# Substitutions in a minibinder against the small subunit of molybdopterin converting factor

The target was the small subunit of a bacterial molybdopterin converting factor.

Target sequence: MVKVTVKLFATLQTGRFEIRNEEFEDGVTVNDVMCKYGLTKGQVLLILINGRHADYETPLAQGDTVALFPPIGGG

Starting binder sequence: SKKEIYRLMEKAVNNKDKEELKKIKKELEEKYGERKRDAFQYLDAAIDVDFEDEGRREGALLLIKMFVNAL

Structure prediction before any mutation:
């Protein structure tokens, strides 16, 4: 099991949460985390793990913070 | 212009100058107000980054680009 902090930004928070501590099985990826919360690839534009750019296939490790950012409509 | 705003913020990140970013944020909040609240979440996230780490500075610049594009 790995402990991961999940942070959701902007409209991703609606009906969900801003920050949550979770436990996942070893080998968990960003995509697996997104699926748990009903998030699709079209809803997430930027993925940061511990502040560094990552993608949907990136595995998460013990103590990681994953932050998910949606597209923002232009102004 | 958006190009100039991005360049000012990029310079501040590269100089590891969080106080300059906070100053620019305050000026932009006065101009854009609450109508751009979601965009400012990206700038806030960028300001919280540890600028001593090169990879995290790159993450901050991505957030700033998204912020500026949403203005």
């Amino acid at each position: 099991m790995v402990k991961v902090t999940v942070k959701l930004f902007a409209t991703l928070q609606t009906g969900r949460f801003e920050i949550r501590n979770e436990e996942f099985e070893d080998g968990v990826t960003v995509n697996d985390v997104m699926c748990k919360y009903g998030l699709t690839k079209g809803q997430v534009l930027l993925i940061l793990i511990n502040g560094r750019h990552a993608d949907y296939e990136t595995p998460l490790a013990q103590g990681d913070t994953v932050a998910l950012f949606p597209p923002i409509g232009g102004g | 212009s958006k190009k100039e705003i991005y360049r000012l913020m990029e310079k501040a990140v590269n100089n590891k100058d969080k106080e300059e970013l906070k100053k620019i944020k305050k000026e932009l909040e006065e101009k854009y107000g609450e109508r751009k609240r979601d965009a400012f979440q990206y700038l806030d996230a960028a300001i919280d980054v540890d600028f001593e780490d090169e990879g995290r500075r790159e993450g901050a610049l991505l957030l700033i680009k998204m912020f500026v594009n949403a203005l």

All structures and changes in binding described here came from computation, and none was measured.

## Step 1: Leu62Trp and Ala70Leu

By the model's reckoning, the Leu62Trp/Ala70Leu variant was a far weaker binder than the starting design, which served as the baseline. On binder helix 4, Leu62 had rested against target Leu46 and His53, and Ala70 against target Ile72. The variant could not be placed reliably on the target. Added bulk may have crowded the interface, but neither substitution could be blamed alone. Both were dropped.

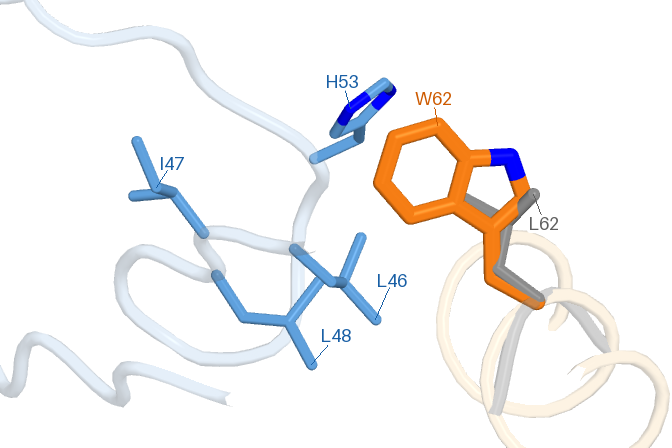
Leu62Trp laid onto the baseline pose near target Leu46, Ile47, Leu48 and His53, with the old side chain gray, the new one orange and target residues blue. Dashes in these pictures mark polar contacts in a single prediction; only those that persist from model to model count as bonds in the text.

## Step 2: Gln41Gly and Asp53Phe

In the Gln41Gly/Asp53Phe variant, predicted recognition of the target was far poorer. Gln41, on binder helix 3, had hydrogen-bonded to the backbone of target Ala10, while Asp53, in a binder loop, had formed a salt bridge with target Arg52. Neither replacement could supply the same side-chain chemistry, and no dependable binding mode emerged. The pair was discarded with its separate effects unresolved.

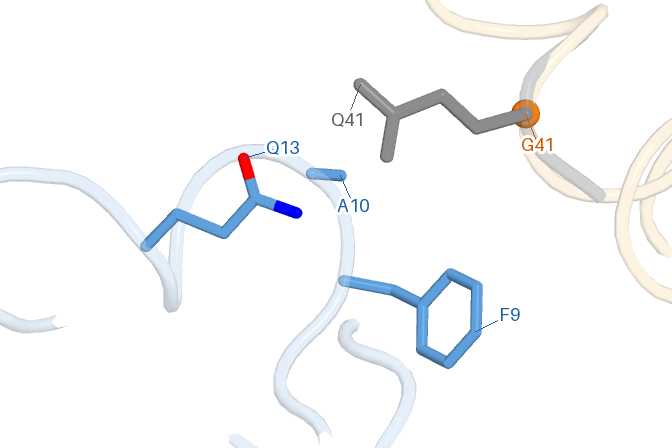
Gln41Gly laid onto the baseline pose beside target Phe9, Ala10 and Gln13.

## Step 3: Leu63Tyr

The modelled interaction made by the Leu63Tyr variant lost a great deal of strength against the baseline. Leu63, on binder helix 4, had nestled among target Leu46, Leu48 and Phe69, all hydrophobic strand residues. With tyrosine the binder's placement became uncertain, perhaps because the large, rigid ring did not fit this patch. Leucine stayed.

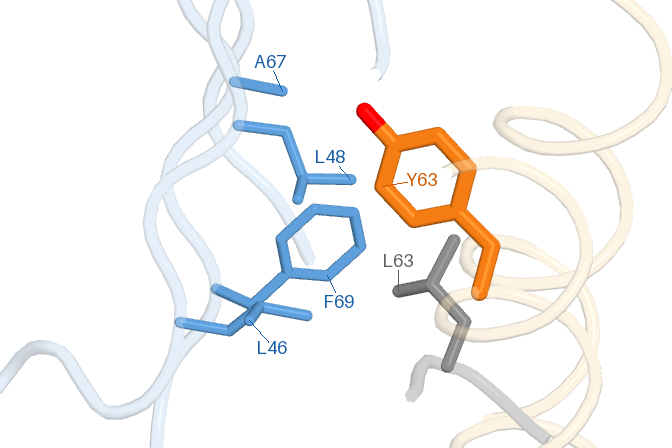
Leu63Tyr with target Leu46, Leu48, Ala67 and Phe69.

## Step 4: Leu63Phe

The model rated the Leu63Phe variant a much weaker binder than the baseline. Again, leucine's fit against target Leu46, Leu48 and Phe69 gave way to an ill-defined complex. Because phenylalanine lacks tyrosine's hydroxyl, the size or shape of the ring was the likelier problem in both steps. The substitution was rejected.

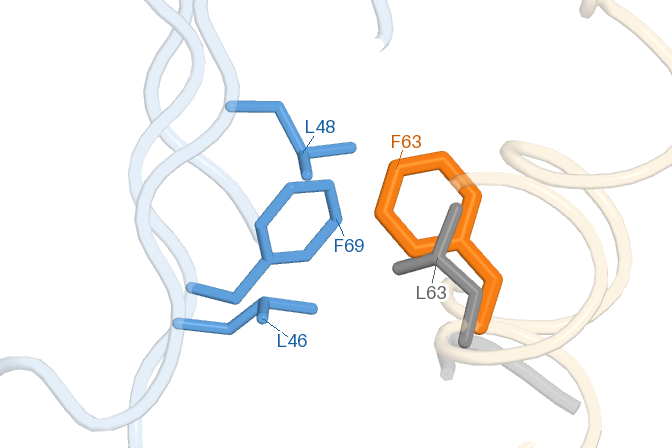
Leu63Phe with target Leu46, Leu48 and Phe69.

## Step 5: Leu71Gln

In the Leu71Gln variant, computed recognition of the target was essentially intact. Leu71, the binder's last residue, had only grazed target Gly75, and glutamine made no lasting contact. This terminal side chain seemed to contribute little, and the baseline was left unchanged.

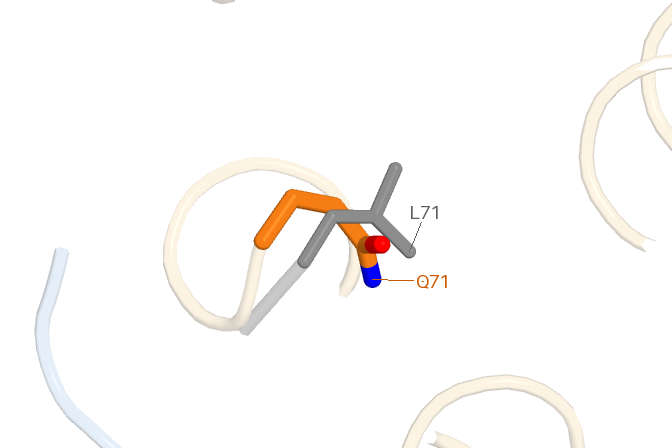
Leu71Gln, with no target residue near enough to be drawn.

## Step 6: Asp38Arg and Arg56Asp

The predicted interaction of the Asp38Arg/Arg56Asp variant weakened sharply against the baseline. Asp38, on binder helix 3, had touched target Ala10. Arg56, on binder helix 4, had hydrogen-bonded to the backbone of target Asn50 and lain against target Gly51, close to the like charge of target Arg52. Aspartate might in principle have complemented that charge, yet the double reversal left no trustworthy bound arrangement. Neither substitution was kept.

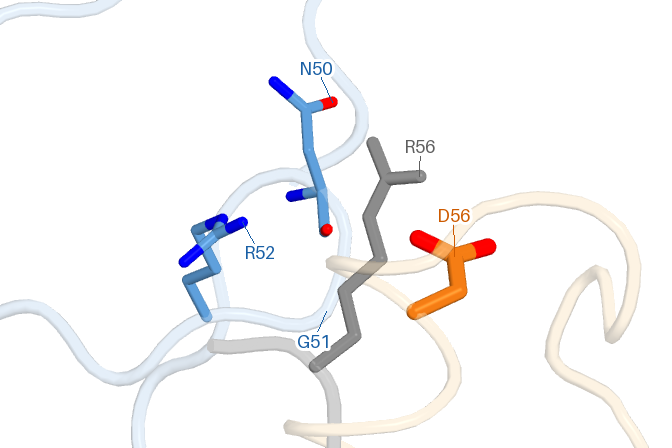
Arg56Asp beside target Asn50, Gly51 and Arg52.

## Step 7: Tyr6Phe and Gly59Ser

According to the model, the Tyr6Phe/Gly59Ser variant was about as good a binder as the baseline. Position 6, on binder helix 1, did not engage the target with either side chain. On helix 4, Gly59 had only brushed target Leu48 and Gly51, whereas serine pressed against Leu48 and hydrogen-bonded to the backbones of target Gly51 and His53.

However, binder Leu62 lost contact with target Leu46, and binder Leu63 with target Leu48. The gains and losses may have cancelled, and the pair was not adopted.

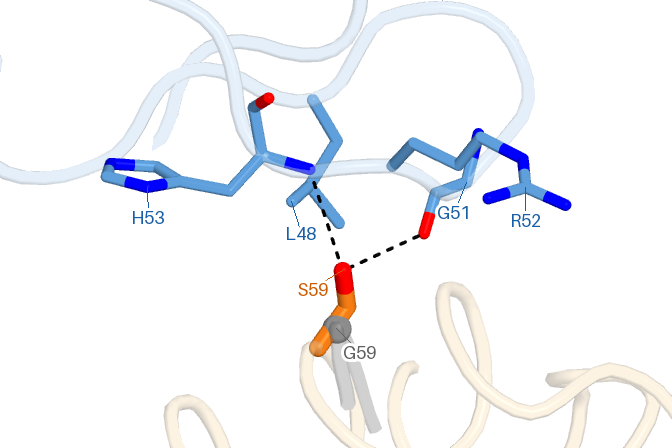
Gly59Ser with target Leu48, Gly51, Arg52 and His53.

## Step 8: Arg56Asn

In the Arg56Asn variant, recognition of the target was predicted to be much poorer. No convincing complex formed, even though the like-charge pairing with target Arg52 was gone. Arginine's long reach to the target loop at Asn50 and Gly51 probably outweighed any repulsion, a reading that also fitted the short aspartate of step 6. Arginine was retained.

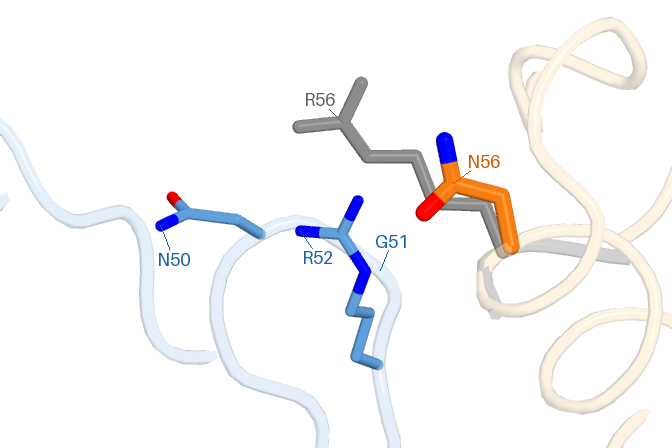
Arg56Asn laid onto the baseline pose near target Asn50, Gly51 and Arg52.

## Step 9: Gln41Ala and Met66Arg

The computed interaction made by the Gln41Ala/Met66Arg variant fell far below the baseline in strength. Alanine removed the amide that had bonded to the backbone of target Ala10. Arginine put a charge on binder helix 4, where Met66 had covered target Leu45 and Leu46. The binder's position was too uncertain to interpret, and either change could have contributed. Both were set aside.

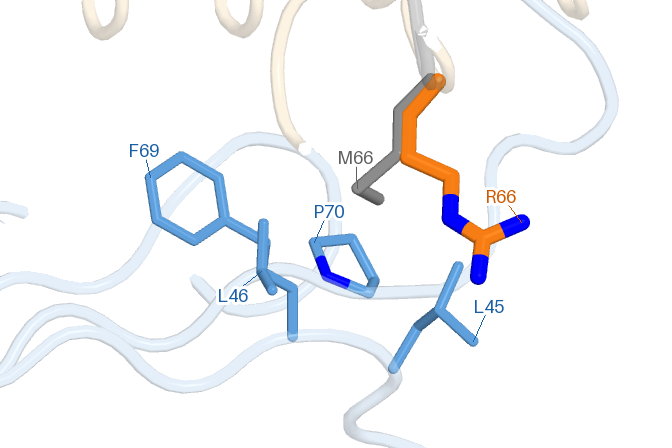
Met66Arg with target Leu45, Leu46, Phe69 and Pro70.

## Step 10: Leu62Glu

By the model's estimate, the Leu62Glu variant was a weaker binder than the baseline. Leucine had contacted target Leu46 and His53, but glutamate held only Leu46. The lost histidine contact, together with the cost of putting a carboxylate beside a hydrophobic residue, could have explained the decline. The baseline stood.

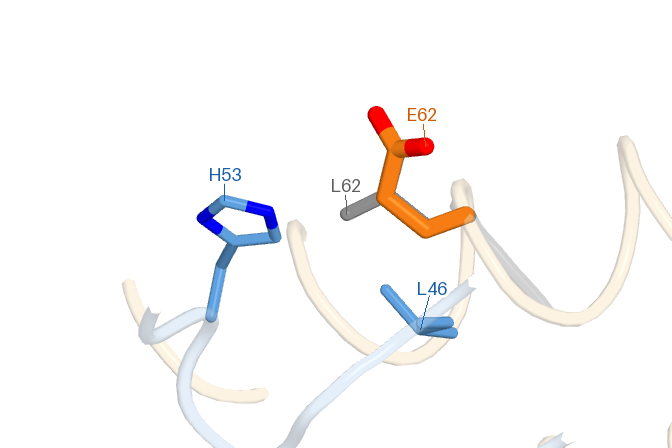
Leu62Glu beside target Leu46 and His53.

## Step 11: Met66Arg

With Met66Arg alone, modelled recognition of the target was poorer. Arginine kept methionine's contact with target Leu45 but lost Leu46, suggesting that this nonpolar surface was better served by methionine. The decline was smaller than in step 9, implying that Gln41Ala had added to the damage there. Methionine stayed.

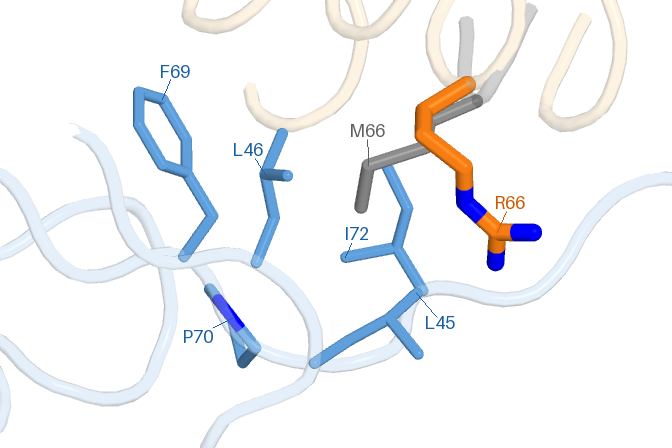
Met66Arg with target Leu45, Leu46, Phe69, Pro70 and Ile72.

## Step 12: Leu62Arg

The predicted interaction made by the Leu62Arg variant gained strength over the baseline. Arginine lay against target Leu46 and His53 just as leucine had, so the contacts alone did not explain the gain. Possibly its long aliphatic stem preserved the packing while its positive tip suited the surroundings better than glutamate's negative one. Leu62Arg was carried into the baseline.

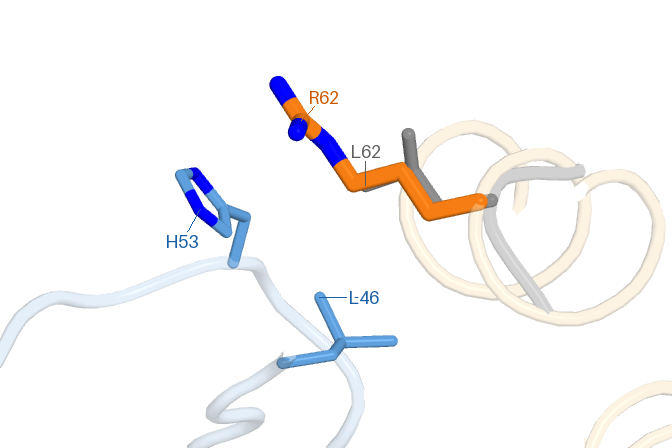
Leu62Arg beside target Leu46 and His53.

## Step 13: Ala45Gly

The model judged the Ala45Gly variant a far weaker binder than the baseline. Ala45, on binder helix 3, had tucked its methyl group against target Phe9 and Phe69, and without it no reliable docking was found. Glycine may have left a gap at those rings, loosened the helix, or both. Alanine was kept.

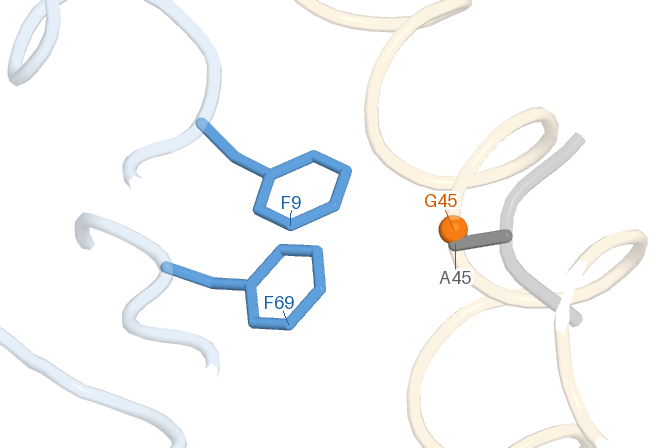
Ala45Gly with target Phe9 and Phe69.

## Step 14: Val49Leu and Gly59Ser

In the Val49Leu/Gly59Ser variant, predicted recognition of the target was far better. Val49, in a binder loop, had made no consistent contact, but the longer leucine reached target Gly51. Binder Ser59 replaced glycine's glancing contacts with packing against target Leu48 and a hydrogen bond to the Gly51 backbone. Elsewhere, binder Gln41 gained a hydrogen bond to target Gln13, while binder Leu63 lost touch with target Leu48.

Gly59Ser had brought no net benefit in step 7, which hinted at a role for Leu49. That step had used a different partner substitution and lacked binder Arg62, however, so the credit stayed with the pair. Both joined the baseline.

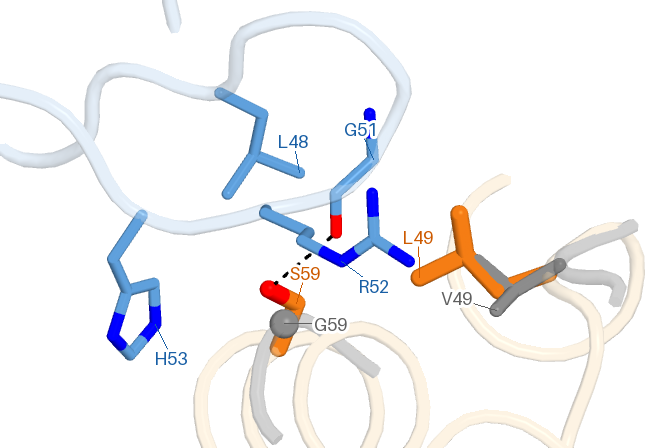
Gly59Ser and Val49Leu with target Leu48, Gly51, Arg52 and His53.

## Step 15: Met66Trp

The modelled interaction of the Met66Trp variant lost strength against the baseline. Tryptophan still touched target Leu45 but no longer Leu46, and binder Arg62 also lost its contact with Leu46. Hydrophobicity alone was apparently not enough, and methionine's slim, flexible shape probably mattered too. The substitution was dropped.

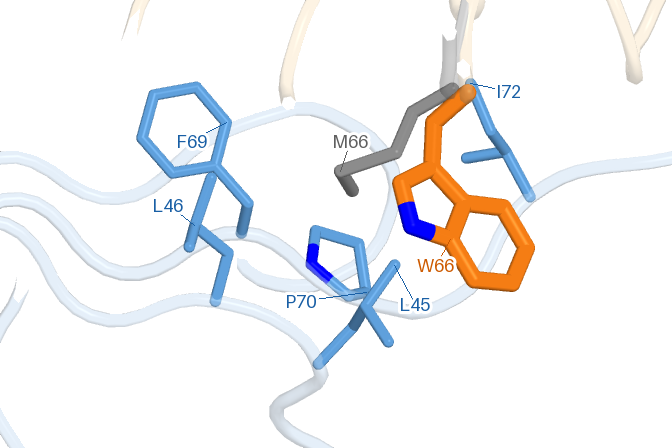
Met66Trp with target Leu45, Leu46, Phe69, Pro70 and Ile72.

## Step 16: Lys26Arg

By the model's reckoning, the Lys26Arg variant bound about as well as the baseline. Neither side chain at this site on binder helix 2 made a persistent target contact, and the exchange preserved the positive charge, which was consistent with the neutral result. It was not carried forward.

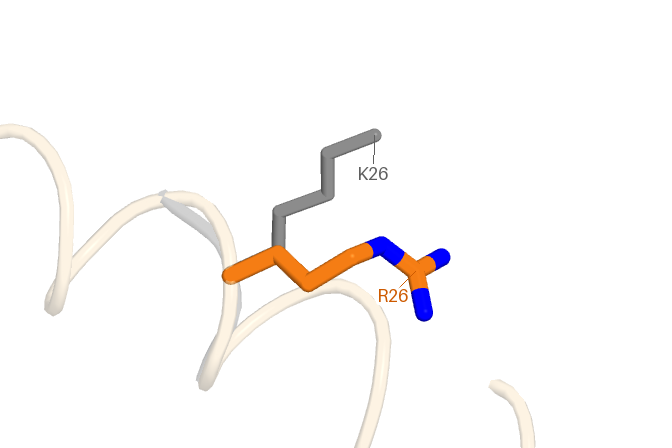
Lys26Arg, with no target residue close enough to appear.

## Step 17: Tyr42Leu

In the Tyr42Leu variant, computed recognition of the target was better. Tyr42, on binder helix 3, had lain against target Phe69, Pro70 and Ile72 and hydrogen-bonded to the Pro70 backbone. Leucine kept only the Phe69 and Ile72 contacts, so no new interaction accounted for the gain. A compact aliphatic side chain may simply have fitted this hydrophobic surface more comfortably. Tyr42Leu entered the baseline.

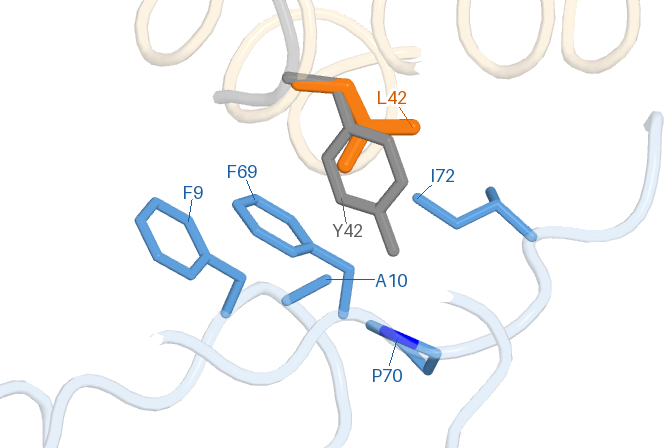
Tyr42Leu with target Phe9, Ala10, Phe69, Pro70 and Ile72.

## Step 18: Asp38Met

The predicted interaction made by the Asp38Met variant roughly kept the strength of the baseline. Methionine retained aspartate's contact with target Ala10 and also reached Thr11, but binder Gln41 lost its hydrogen bond to target Gln13. The trade appeared to be even, and aspartate remained.

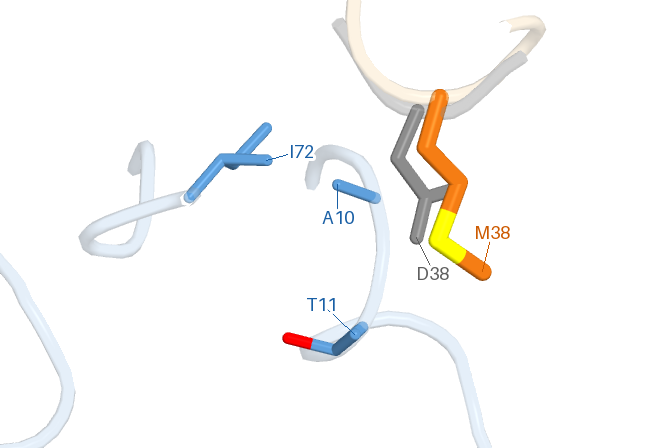
Asp38Met with target Ala10, Thr11 and Ile72.

## Step 19: Asp53Glu and Ala70Leu

The model found the Asp53Glu/Ala70Leu variant a weaker binder than the baseline. Glutamate preserved the salt bridge to target Arg52, and leucine still met target Ile72, so the contacts left the decline unexplained. Either larger side chain might have strained the fit, but neither was tried alone. Both were discarded.

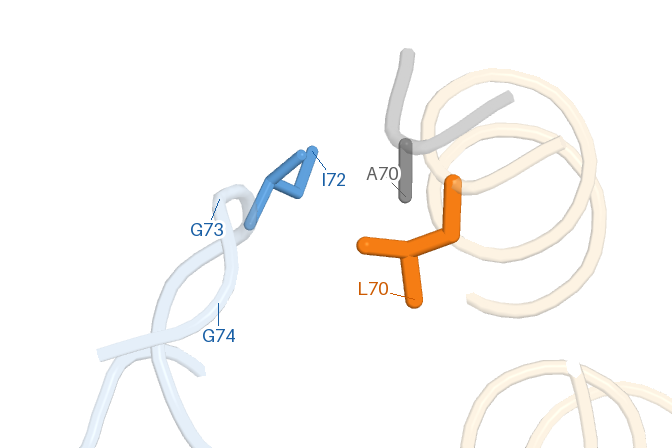
Ala70Leu with target Ile72, Gly73 and Gly74.

## The final design

The best design overall was the baseline reached in step 17, carrying Tyr42Leu, Val49Leu, Gly59Ser and Leu62Arg. It was predicted to bind far better than the starting design, and its interface was modelled with confidence.

Final binder sequence: SKKEIYRLMEKAVNNKDKEELKKIKKELEEKYGERKRDAFQLLDAAIDLDFEDEGRRESALRLIKMFVNAL

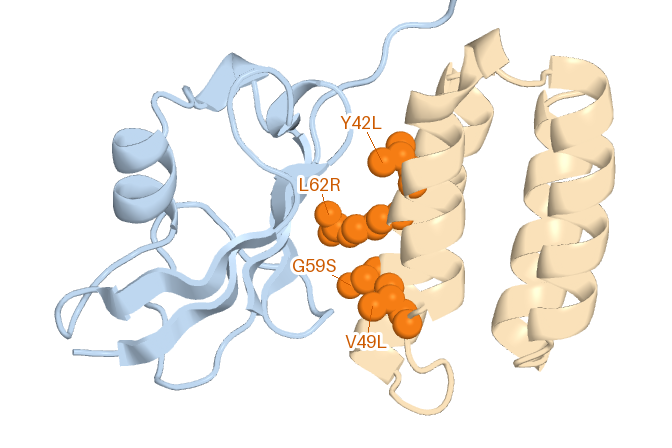
The whole final complex, with the target pale blue, the binder pale orange and the side chains that differ from the start shown as orange spheres.

## What this target wants from a binder

The predictions favored modestly sized nonpolar side chains against the target's hydrophobic surface. Binder Leu42 met target Phe69 and Ile72, binder Ala45 met Phe9 and Phe69, binder Leu63 met Leu46 and Phe69, and binder Met66 spanned Leu45 and Leu46. Binder Ala70 added a contact with target Ile72.

Along the target loop from Asn50 to His53, they favored reach and polar pairing. Binder Arg56 bonded to the Asn50 backbone, binder Asp53 paired with Arg52, and binder Leu49 and Ser59, beneficial as a pair, engaged Gly51. Arginine was the best residue tried at binder position 62, where in the final model it rested on target Leu46 and hydrogen-bonded to His53. Across the interface, binder Gln41 supplied an amide for target Gln13 and the Ala10 backbone.

The predictions disfavored aromatic rings at binder position 63, glycine at 45, asparagine at 56, glutamate at 62, and arginine or tryptophan at 66. Removing the amide at 41, replacing Asp53 and enlarging Ala70 also looked risky, although these were seen only in paired substitutions. Changes at 26 and 71, and methionine at 38, made little difference. Overall, predicted binding seemed to depend more on a well-fitting side chain than on a larger one.